The starting design is a 67-residue helical minibinder, and the modelling cannot settle on how it sits against its target, a putative pre-16S rRNA nuclease from a Gammaproteobacteria bacterium. Every structure and every effect on binding described here comes from computation, with nothing measured at the bench.

Target sequence: MKEVRTVLAFDFGLKRIGIAAGDTVTATAAPRPAAAVHQSGPDWQAIGREVRALGPRRLVVGAPYNADGSPGALAPAARRFAAELERRFGLPVEMVDERYSSVEASAALKARRASGGRRRRIQREDIDSTAAAIILERWFAGEGQ

Starting binder sequence: SDRKALKLFREFRKAKTPKARLKAYRKFRRYLKRQAKKTKDPDDKMLYKKMTYLLEYNVAEERRRNQ

Backbone model:
Amino acid sequence: MKEVRTVLAFDFGLKRIGIAAGDTVTATAAPRPAAAVHQSGPDWQAIGREVRALGPRRLVVGAPYNADGSPGALAPAARRFAAELERRFGLPVEMVDERYSSVEASAALKARRASGGRRRRIQREDIDSTAAAIILERWFAGEGQ
Amino acid sequence: SDRKALKLFREFRKAKTPKARLKAYRKFRRYLKRQAKKTKDPDDKMLYKKMTYLLEYNVAEERRRNQ
Repeated sequence: MKEVRTVLAFDFGLKRIGIAAGDTVTATAAPRPAAAVHQSGPDWQAIGREVRALGPRRLVVGAPYNADGSPGALAPAARRFAAELERRFGLPVEMVDERYSSVEASAALKARRASGGRRRRIQREDIDSTAAAIILERWFAGEGQ
Repeated sequence: SDRKALKLFREFRKAKTPKARLKAYRKFRRYLKRQAKKTKDPDDKMLYKKMTYLLEYNVAEERRRNQ
């Protein structure tokens, strides 16, 4: 039995950062409350609360890359965010391709609504955190291969 | 499963050649736009519109960078 590992994933954005937590043993991911991005930068207090509460061993950041693997327009800001995460929390940080994760998150949320009984209004945070969960699920699939 | 938007998204992501990718993109985009017009539920309509916008944005960014 492999050691249980908690991982947090971040869907980096200039206005909001989606957050998800996952368990490497079960390969499952679940959305967490998103963090705001203020003029002074990310809400590091909110991010720190999630890190302390969940005790992750590794962090994952979605990087906006093109289909050919070249960096996208947000890549420098995402790299700076990843570096700051490592500096602040002393945890290894890995970047993964997330360019279409918000498209996939929206499609998954739509599919869930079609199959579910009760419907509620969709919040912007739901989409961001679902995208973070998709990032983490892809990271698990890469680790399991 | 019978989740059409996810299926079309995955076909688009799997396409390996520029011709196949463009064909999958057009099919997916057409479906999303059609659903955005037909769908009555405001949250579902918003999801279709958001998917369309993000798909178009990311594909346009890819084309601009390849110029």

Each trial edits the best design so far, called the reference, and is compared with it.

The first trial changes binder Phe9 to Met and Arg10 to Ala in helix 1, where neither has an identifiable partner on the target. Computed binding goes down, and the start remains the reference. The variant has no reliable placement either, and losing the aromatic ring cannot be separated from losing the positive charge.

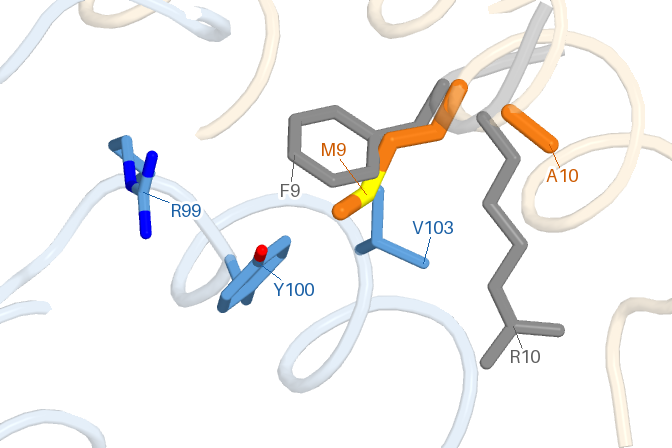
Phe9 to Met and Arg10 to Ala near target Arg99, Tyr100 and Val103, with the old binder laid onto the new pose, old side chains gray, new ones orange and target residues blue. In every panel, a dashed line is a polar contact in that particular model; the description keeps to bonds found in a majority of the models.

Asn58 to Glu puts a negative charge in the binder's helix 3, replacing a neutral amide whose contacts are unknown. The result is a poorer predicted binder, so Asn58 stays. With the placement still unresolved, there is no telling whether charge or length matters.

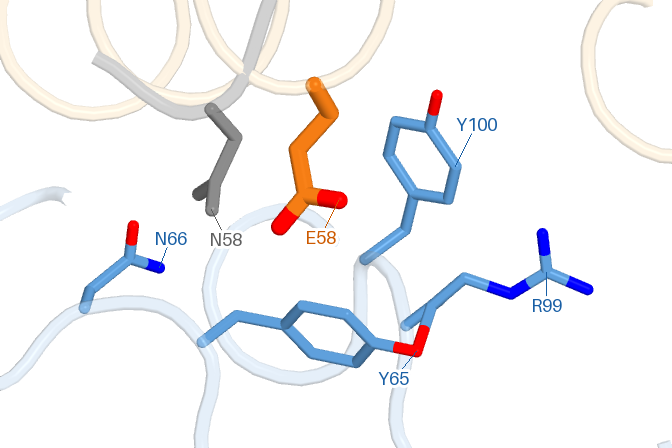
Asn58 to Glu, with target Tyr65, Asn66, Arg99 and Tyr100.

In the same helix, Leu47 to Ser trades a hydrophobic side chain, also without assigned partners, for a small polar one. This is expected to reduce affinity and is dropped. Lost nonpolar surface is a plausible cause, but there is no dependable complex to check it against.

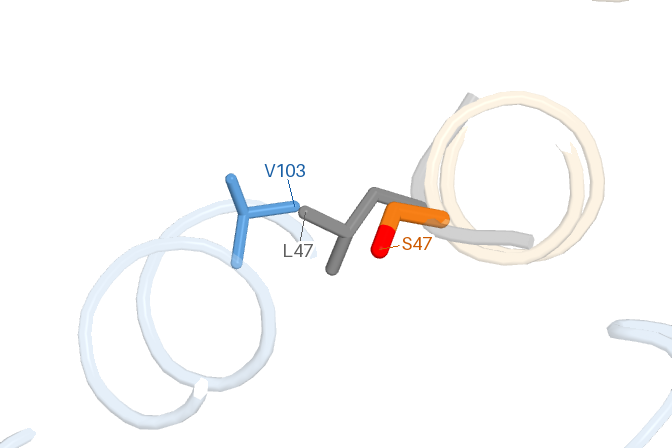
Leu47 to Ser near target Val103, with the old binder laid onto the new pose.

Leu54 to Phe makes another helix 3 residue of uncertain contacts larger and aromatic. It scores about level with the reference and is not kept. The binder still lacks a clear position, so extra hydrophobic bulk here seems to offer little.

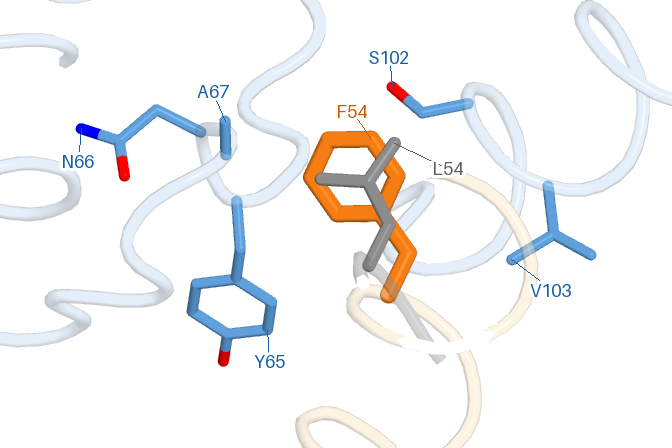
Leu54 to Phe, with target Tyr65, Asn66, Ala67, Ser102 and Val103.

Phe28 to Leu removes a ring with no established target partner from the binder's helix 2. The variant is expected to be a weaker binder, and Phe28 is retained. No trustworthy contacts emerge to explain this; the ring could matter to the binder's own core, to the interface, or to both.

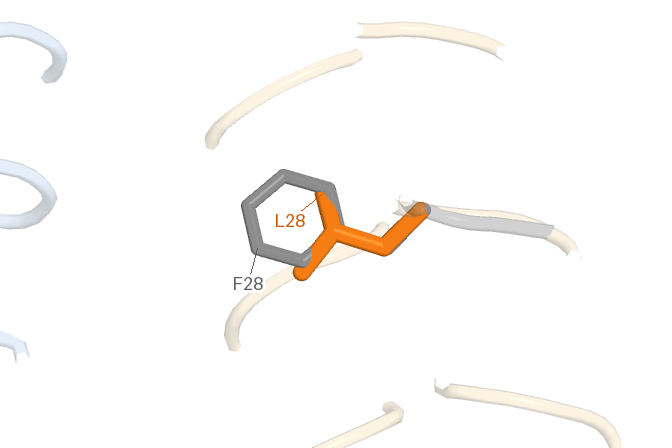
Phe28 to Leu, with the old binder laid onto the new pose and no target residue close enough to draw.

Leu54 to His replaces that helix 3 leucine, its partners still undefined, with a polar ring. Computed binding goes up, and this becomes the reference. The binder now takes a definite position, with His54 resting against target Ser102. Since Phe made no difference, the likely advantage is histidine's polarity or more compact ring, either of which could suit a spot beside a serine.

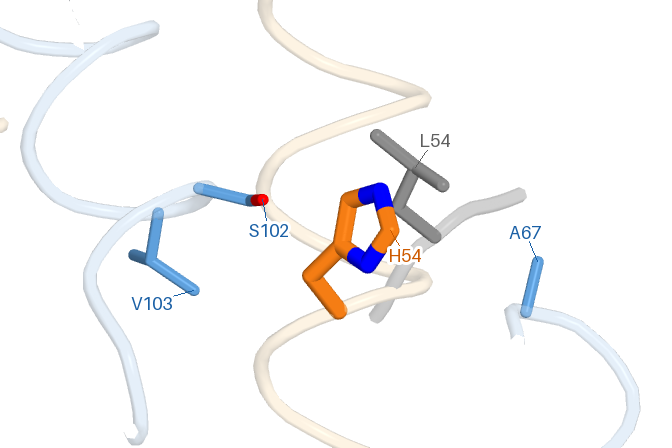
Leu54 to His, with target Ala67, Ser102 and Val103.

Next door, Tyr53 to Asp removes a binder side chain that lies against target Ala67 and hydrogen bonds to the backbone of Ala67 and Asp68. Predicted affinity is about unchanged, and Tyr53 stays. Asp53 makes no lasting contact with the target, which suggests that the tyrosine's hold on this loop is worth little. Hydrogen bonds at an exposed loop often just replace ones made with water.

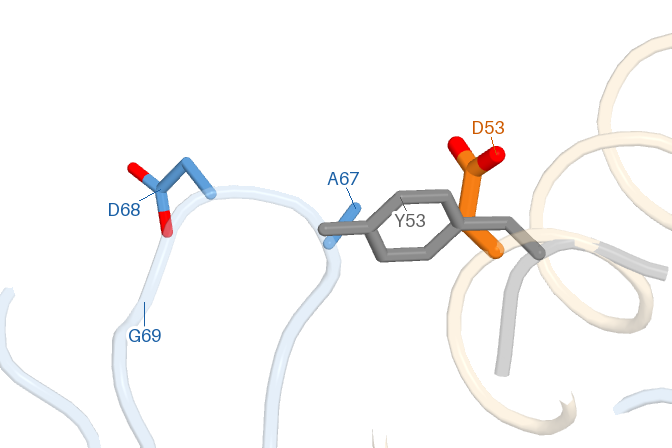
Tyr53 to Asp, with target Ala67, Asp68 and Gly69.

Arg13 to Met and Lys50 to Gln come together. Binder Arg13, in helix 1, touches target Tyr100 and is close to Arg138; binder Lys50, in helix 3, touches target Ile127 and is close to Arg124. The pair is expected to enhance affinity greatly, and both edits are carried forward. Met13 still meets Tyr100 and Gln50 still meets Ile127, but neither brings a positive charge up to a target arginine. Relief of repulsion with the packing preserved is the likely reason, although the share of each edit is unknown.

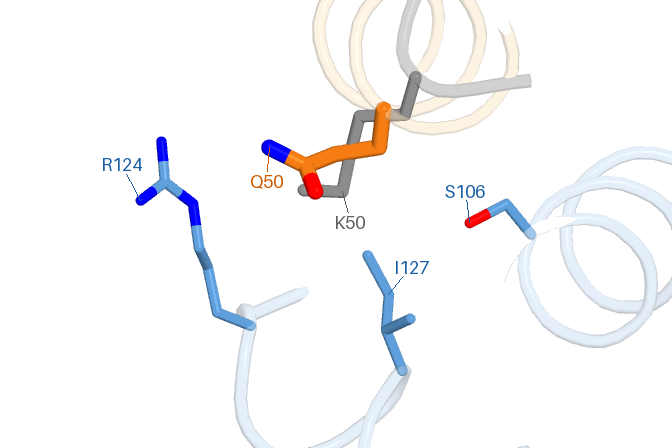
Lys50 to Gln, with target Ser106, Arg124 and Ile127.

Ala5 to Pro alters a residue near the start of the binder's helix 1 that only grazes target Ala107. The variant scores above the reference and replaces it. Pro5 sits against both Ala107 and Lys110. Elsewhere, binder Asp2 gains contact with target Arg113 and a hydrogen bond to the Ala114 backbone, binder Met46 reaches Ile127, and binder Leu55 leaves Tyr100. Proline is usually tolerated in a helix's first turn, where its ring may add contact surface while stiffening the end of the chain.

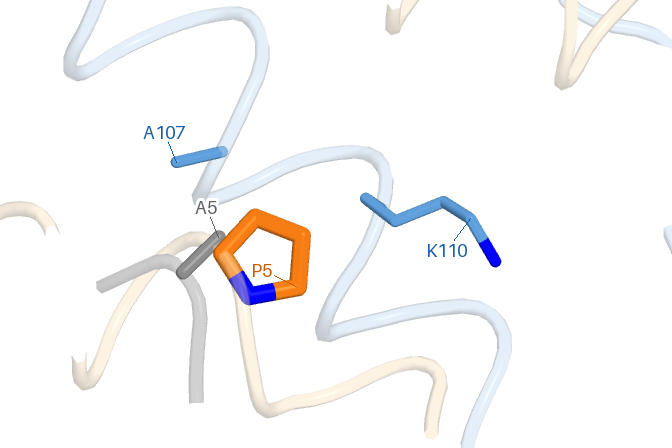
Ala5 to Pro, with target Ala107 and Lys110.

Met46 to Phe changes a helix 3 side chain that lies across target Ile122, Arg124 and Ile127. This gives a better predicted binder and a new reference. Phe46 keeps those partners and adds Gln123. Binder Asp43 now presses against target Arg113 and binder His54 against Val103, while Asp2 gives up its links to Arg113 and Ala114. A broad, rigid ring probably covers the isoleucines and the arginine's nonpolar stem better than a flexible methionine does.

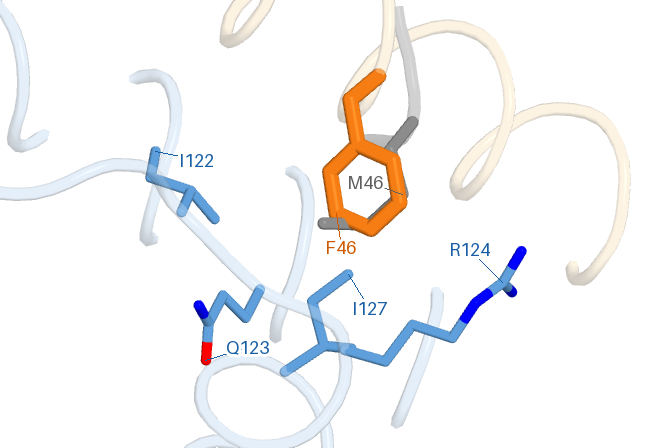
Met46 to Phe, with target Ile122, Gln123, Arg124 and Ile127.

Leu47 to Asp puts an acid where the binder's leucine nestles among target Ser106, Leu109, Lys110, Ile122 and Ile127. Computed binding goes down, so the edit is dropped. Asp47 forms a salt bridge with Lys110, touches Arg121 and hydrogen bonds to the Ile122 backbone, but loses Ser106, Leu109 and Ile127. The whole binder shifts, breaking the salt bridges from its Asp2 to Lys110 and its Asp41 to Arg113. The new polar contacts apparently cannot pay for vacating a largely hydrophobic pocket.

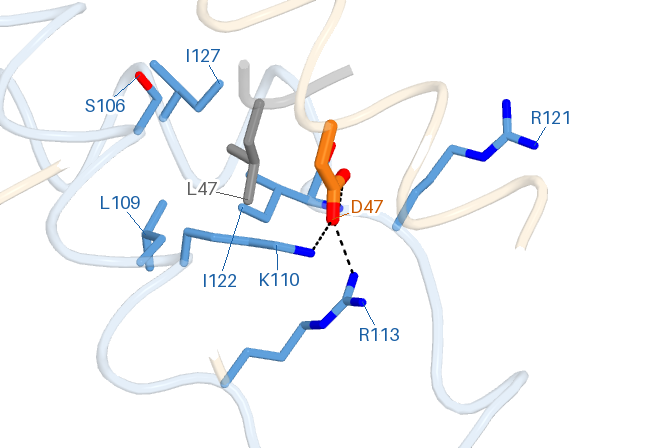
Leu47 to Asp, with target Ser106, Leu109, Lys110, Arg113, Arg121, Ile122 and Ile127.

Asp44 to Ala removes a helix 3 acid that forms salt bridges with target Lys110 and Arg113. Expected affinity hardly moves, and the reference stands. Ala44 simply touches Lys110, and binder Arg65 slips off target Arg99. The bridges may be dispensable because the binder's Asp2, Asp41 and Asp43 already pair with the same basic residues.

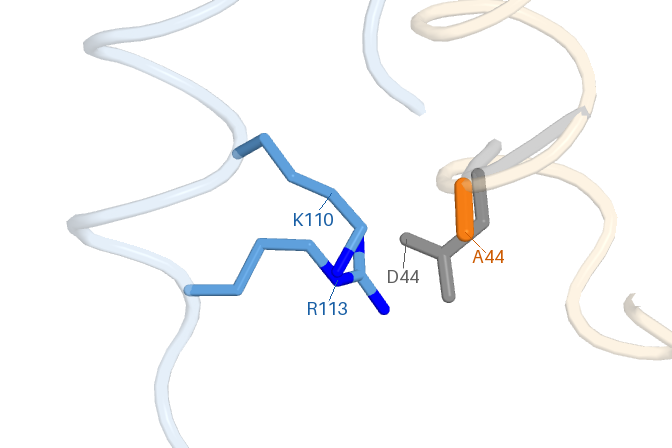
Asp44 to Ala, with target Lys110 and Arg113.

Phe9 to Leu trims a helix 1 residue that contacts target Tyr100, Val103 and Glu104. The two designs score about alike, and Phe9 stays. Leu9 holds Val103 and Glu104 but loses Tyr100, which binder Leu55 now touches, perhaps in compensation. Binder Asp2 also loses its backbone hydrogen bond with Ala111, and binder Arg65 moves away from Arg99. A ring does not seem essential at position 9.

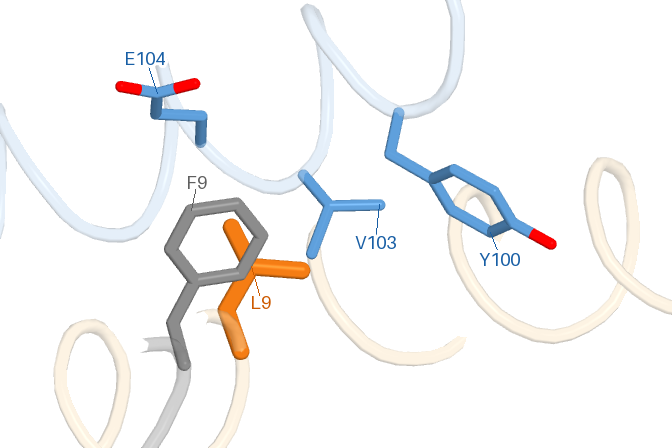
Phe9 to Leu, with target Tyr100, Val103 and Glu104.

Leu47 to Thr places a shorter, branched, uncharged residue in the pocket that the leucine fills between target Ser106, Leu109, Lys110, Ile122 and Ile127. It is expected to be a far weaker binder and is discarded. Thr47 reaches only Lys110. Binder Asp2 and Asp43 lose their salt bridges to Lys110 and Arg113 respectively, though Leu55 gains Tyr100. Ser, Asp and Thr have all fallen short here, which points to a need for leucine's reach and hydrophobicity; Asp may recover some ground through its polar contacts.

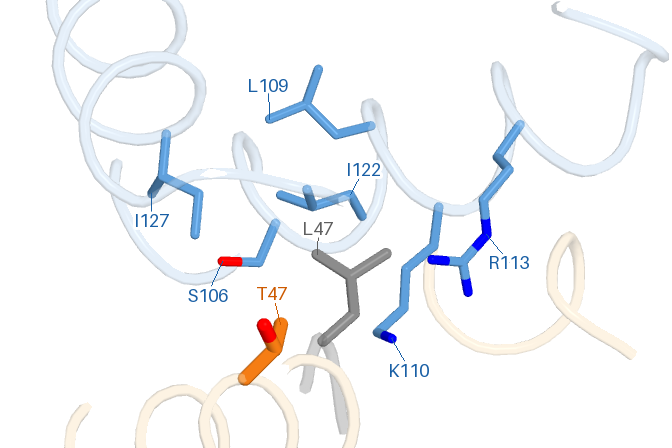
Leu47 to Thr, with target Ser106, Leu109, Lys110, Arg113, Ile122 and Ile127.

One turn along helix 3, Met51 to Tyr replaces a side chain lying against Ser106, Ala107 and Lys110 of the target helix. Computed binding falls sharply, and Met51 is kept. The complex can no longer be placed with confidence, so there are no new contacts to inspect. Possibly the helices approach too closely here for a stiff, bulky ring, whereas methionine can bend to fit.

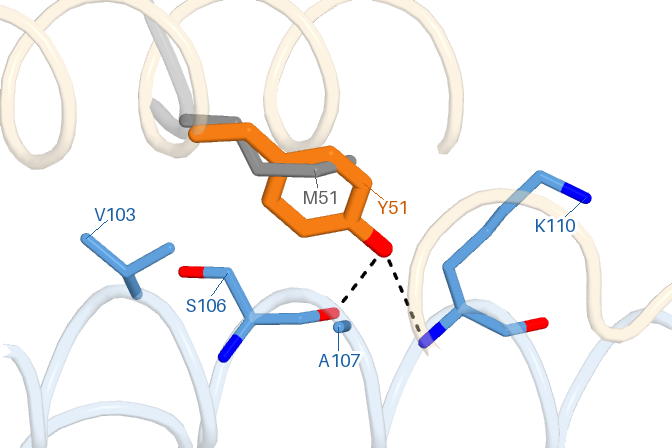
Met51 to Tyr, with target Val103, Ser106, Ala107 and Lys110.

Phe28 to Glu is combined with Phe46 to Tyr. In the reference, binder Phe28 rests on target Val103, and Phe46 covers Ile122, Gln123, Arg124 and Ile127. The variant scores far below the reference, and neither edit is kept. Glu28 scarcely reaches Val103, Tyr46 retains only the isoleucines, and the binder loses both its Asp44 bridge to Lys110 and its Arg65 contact with Arg99. A charge at a nonpolar site, an awkward hydroxyl, or both could be responsible. The earlier loss with Leu28 hints that Phe28 matters, but cannot apportion the blame here.

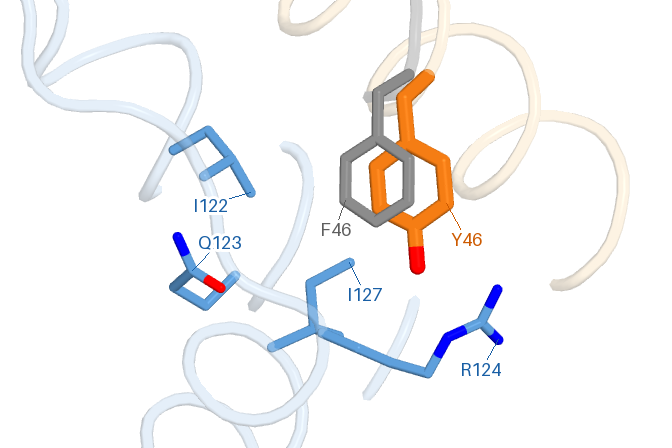
Phe46 to Tyr, with target Ile122, Gln123, Arg124 and Ile127.

His54 to Leu and Arg65 to Val both fall in helix 3. Binder His54 touches target Ser102 and Val103, while binder Arg65 lies against the similarly charged Arg99. Together the edits are expected to reduce affinity, leaving the reference in place. Leu54 keeps only Ser102, and Val65 meets target Asn66 in place of Arg99. Removing a like charge might ordinarily help, so suspicion falls on the loss of histidine, which outperformed leucine earlier, but this trial does not isolate it.

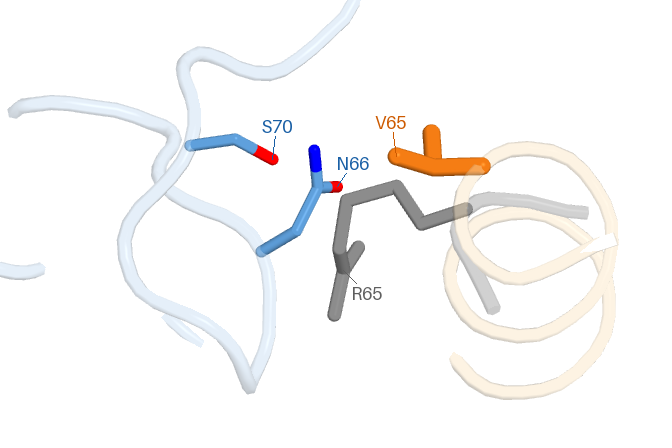
Arg65 to Val near target Asn66 and Ser70, with the old binder laid onto the new pose.

Tyr48 to Asp swaps a helix 3 ring that leans on target Lys110 for an acid. Computed binding holds about steady, and Tyr48 stays. Asp48 keeps the contact and adds a salt bridge, and binder Asp2 also settles against Lys110, but Asp44 loses its own bridge to that lysine. It looks as though Lys110 has merely exchanged partners.

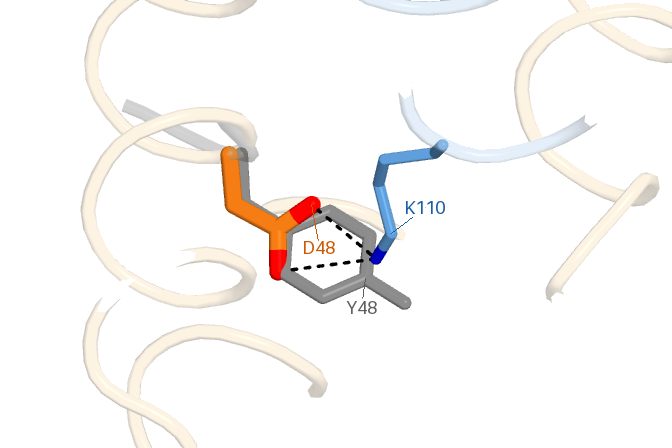
Tyr48 to Asp, with target Lys110.

The best design overall carries Ala5 to Pro, Arg13 to Met, Met46 to Phe, Lys50 to Gln and Leu54 to His. It is a far better predicted binder than the start, with a confidently modelled interface.

Final binder sequence: SDRKPLKLFREFMKAKTPKARLKAYRKFRRYLKRQAKKTKDPDDKFLYKQMTYHLEYNVAEERRRNQ

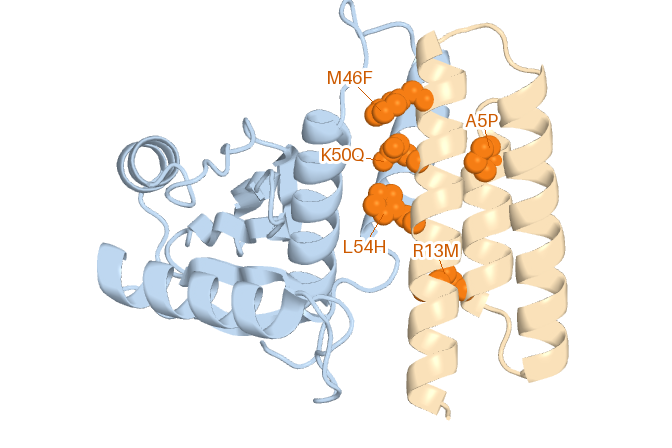
The final complex, with the target pale blue, the binder pale orange and the side chains that differ from the start as orange spheres.

Against this target, the predictions favor a well-fitted hydrophobic center on the binder's helix 3: Phe46 over target Ile122 and Ile127, Leu47 reaching toward Leu109, and flexible Met51 against Ser106 and Ala107. Around it they favor a polar His54 beside target Ser102, Pro5 against Ala107 and Lys110, and keeping Phe28 by Val103. Target Tyr100 is surrounded by binder Phe9, Phe12, Met13 and Val59, with hydrogen bonds from Asn58 and Glu62, and Leu serves about as well as Phe at position 9.

The target's surface here is rich in basic residues, and the predictions prefer neutral side chains at binder positions 13 and 50, taken together, to positive ones. Binder Asp2, Asp41, Asp43 and Asp44 complement target Lys110, Arg113 and Arg121, yet removing the acid at 44 or adding one at 48 changes little. The edits to avoid, as modelled, are short polar or charged residues at 47, a bulky tyrosine at 51 and, on less direct evidence, replacing Phe28 or putting Glu at 58.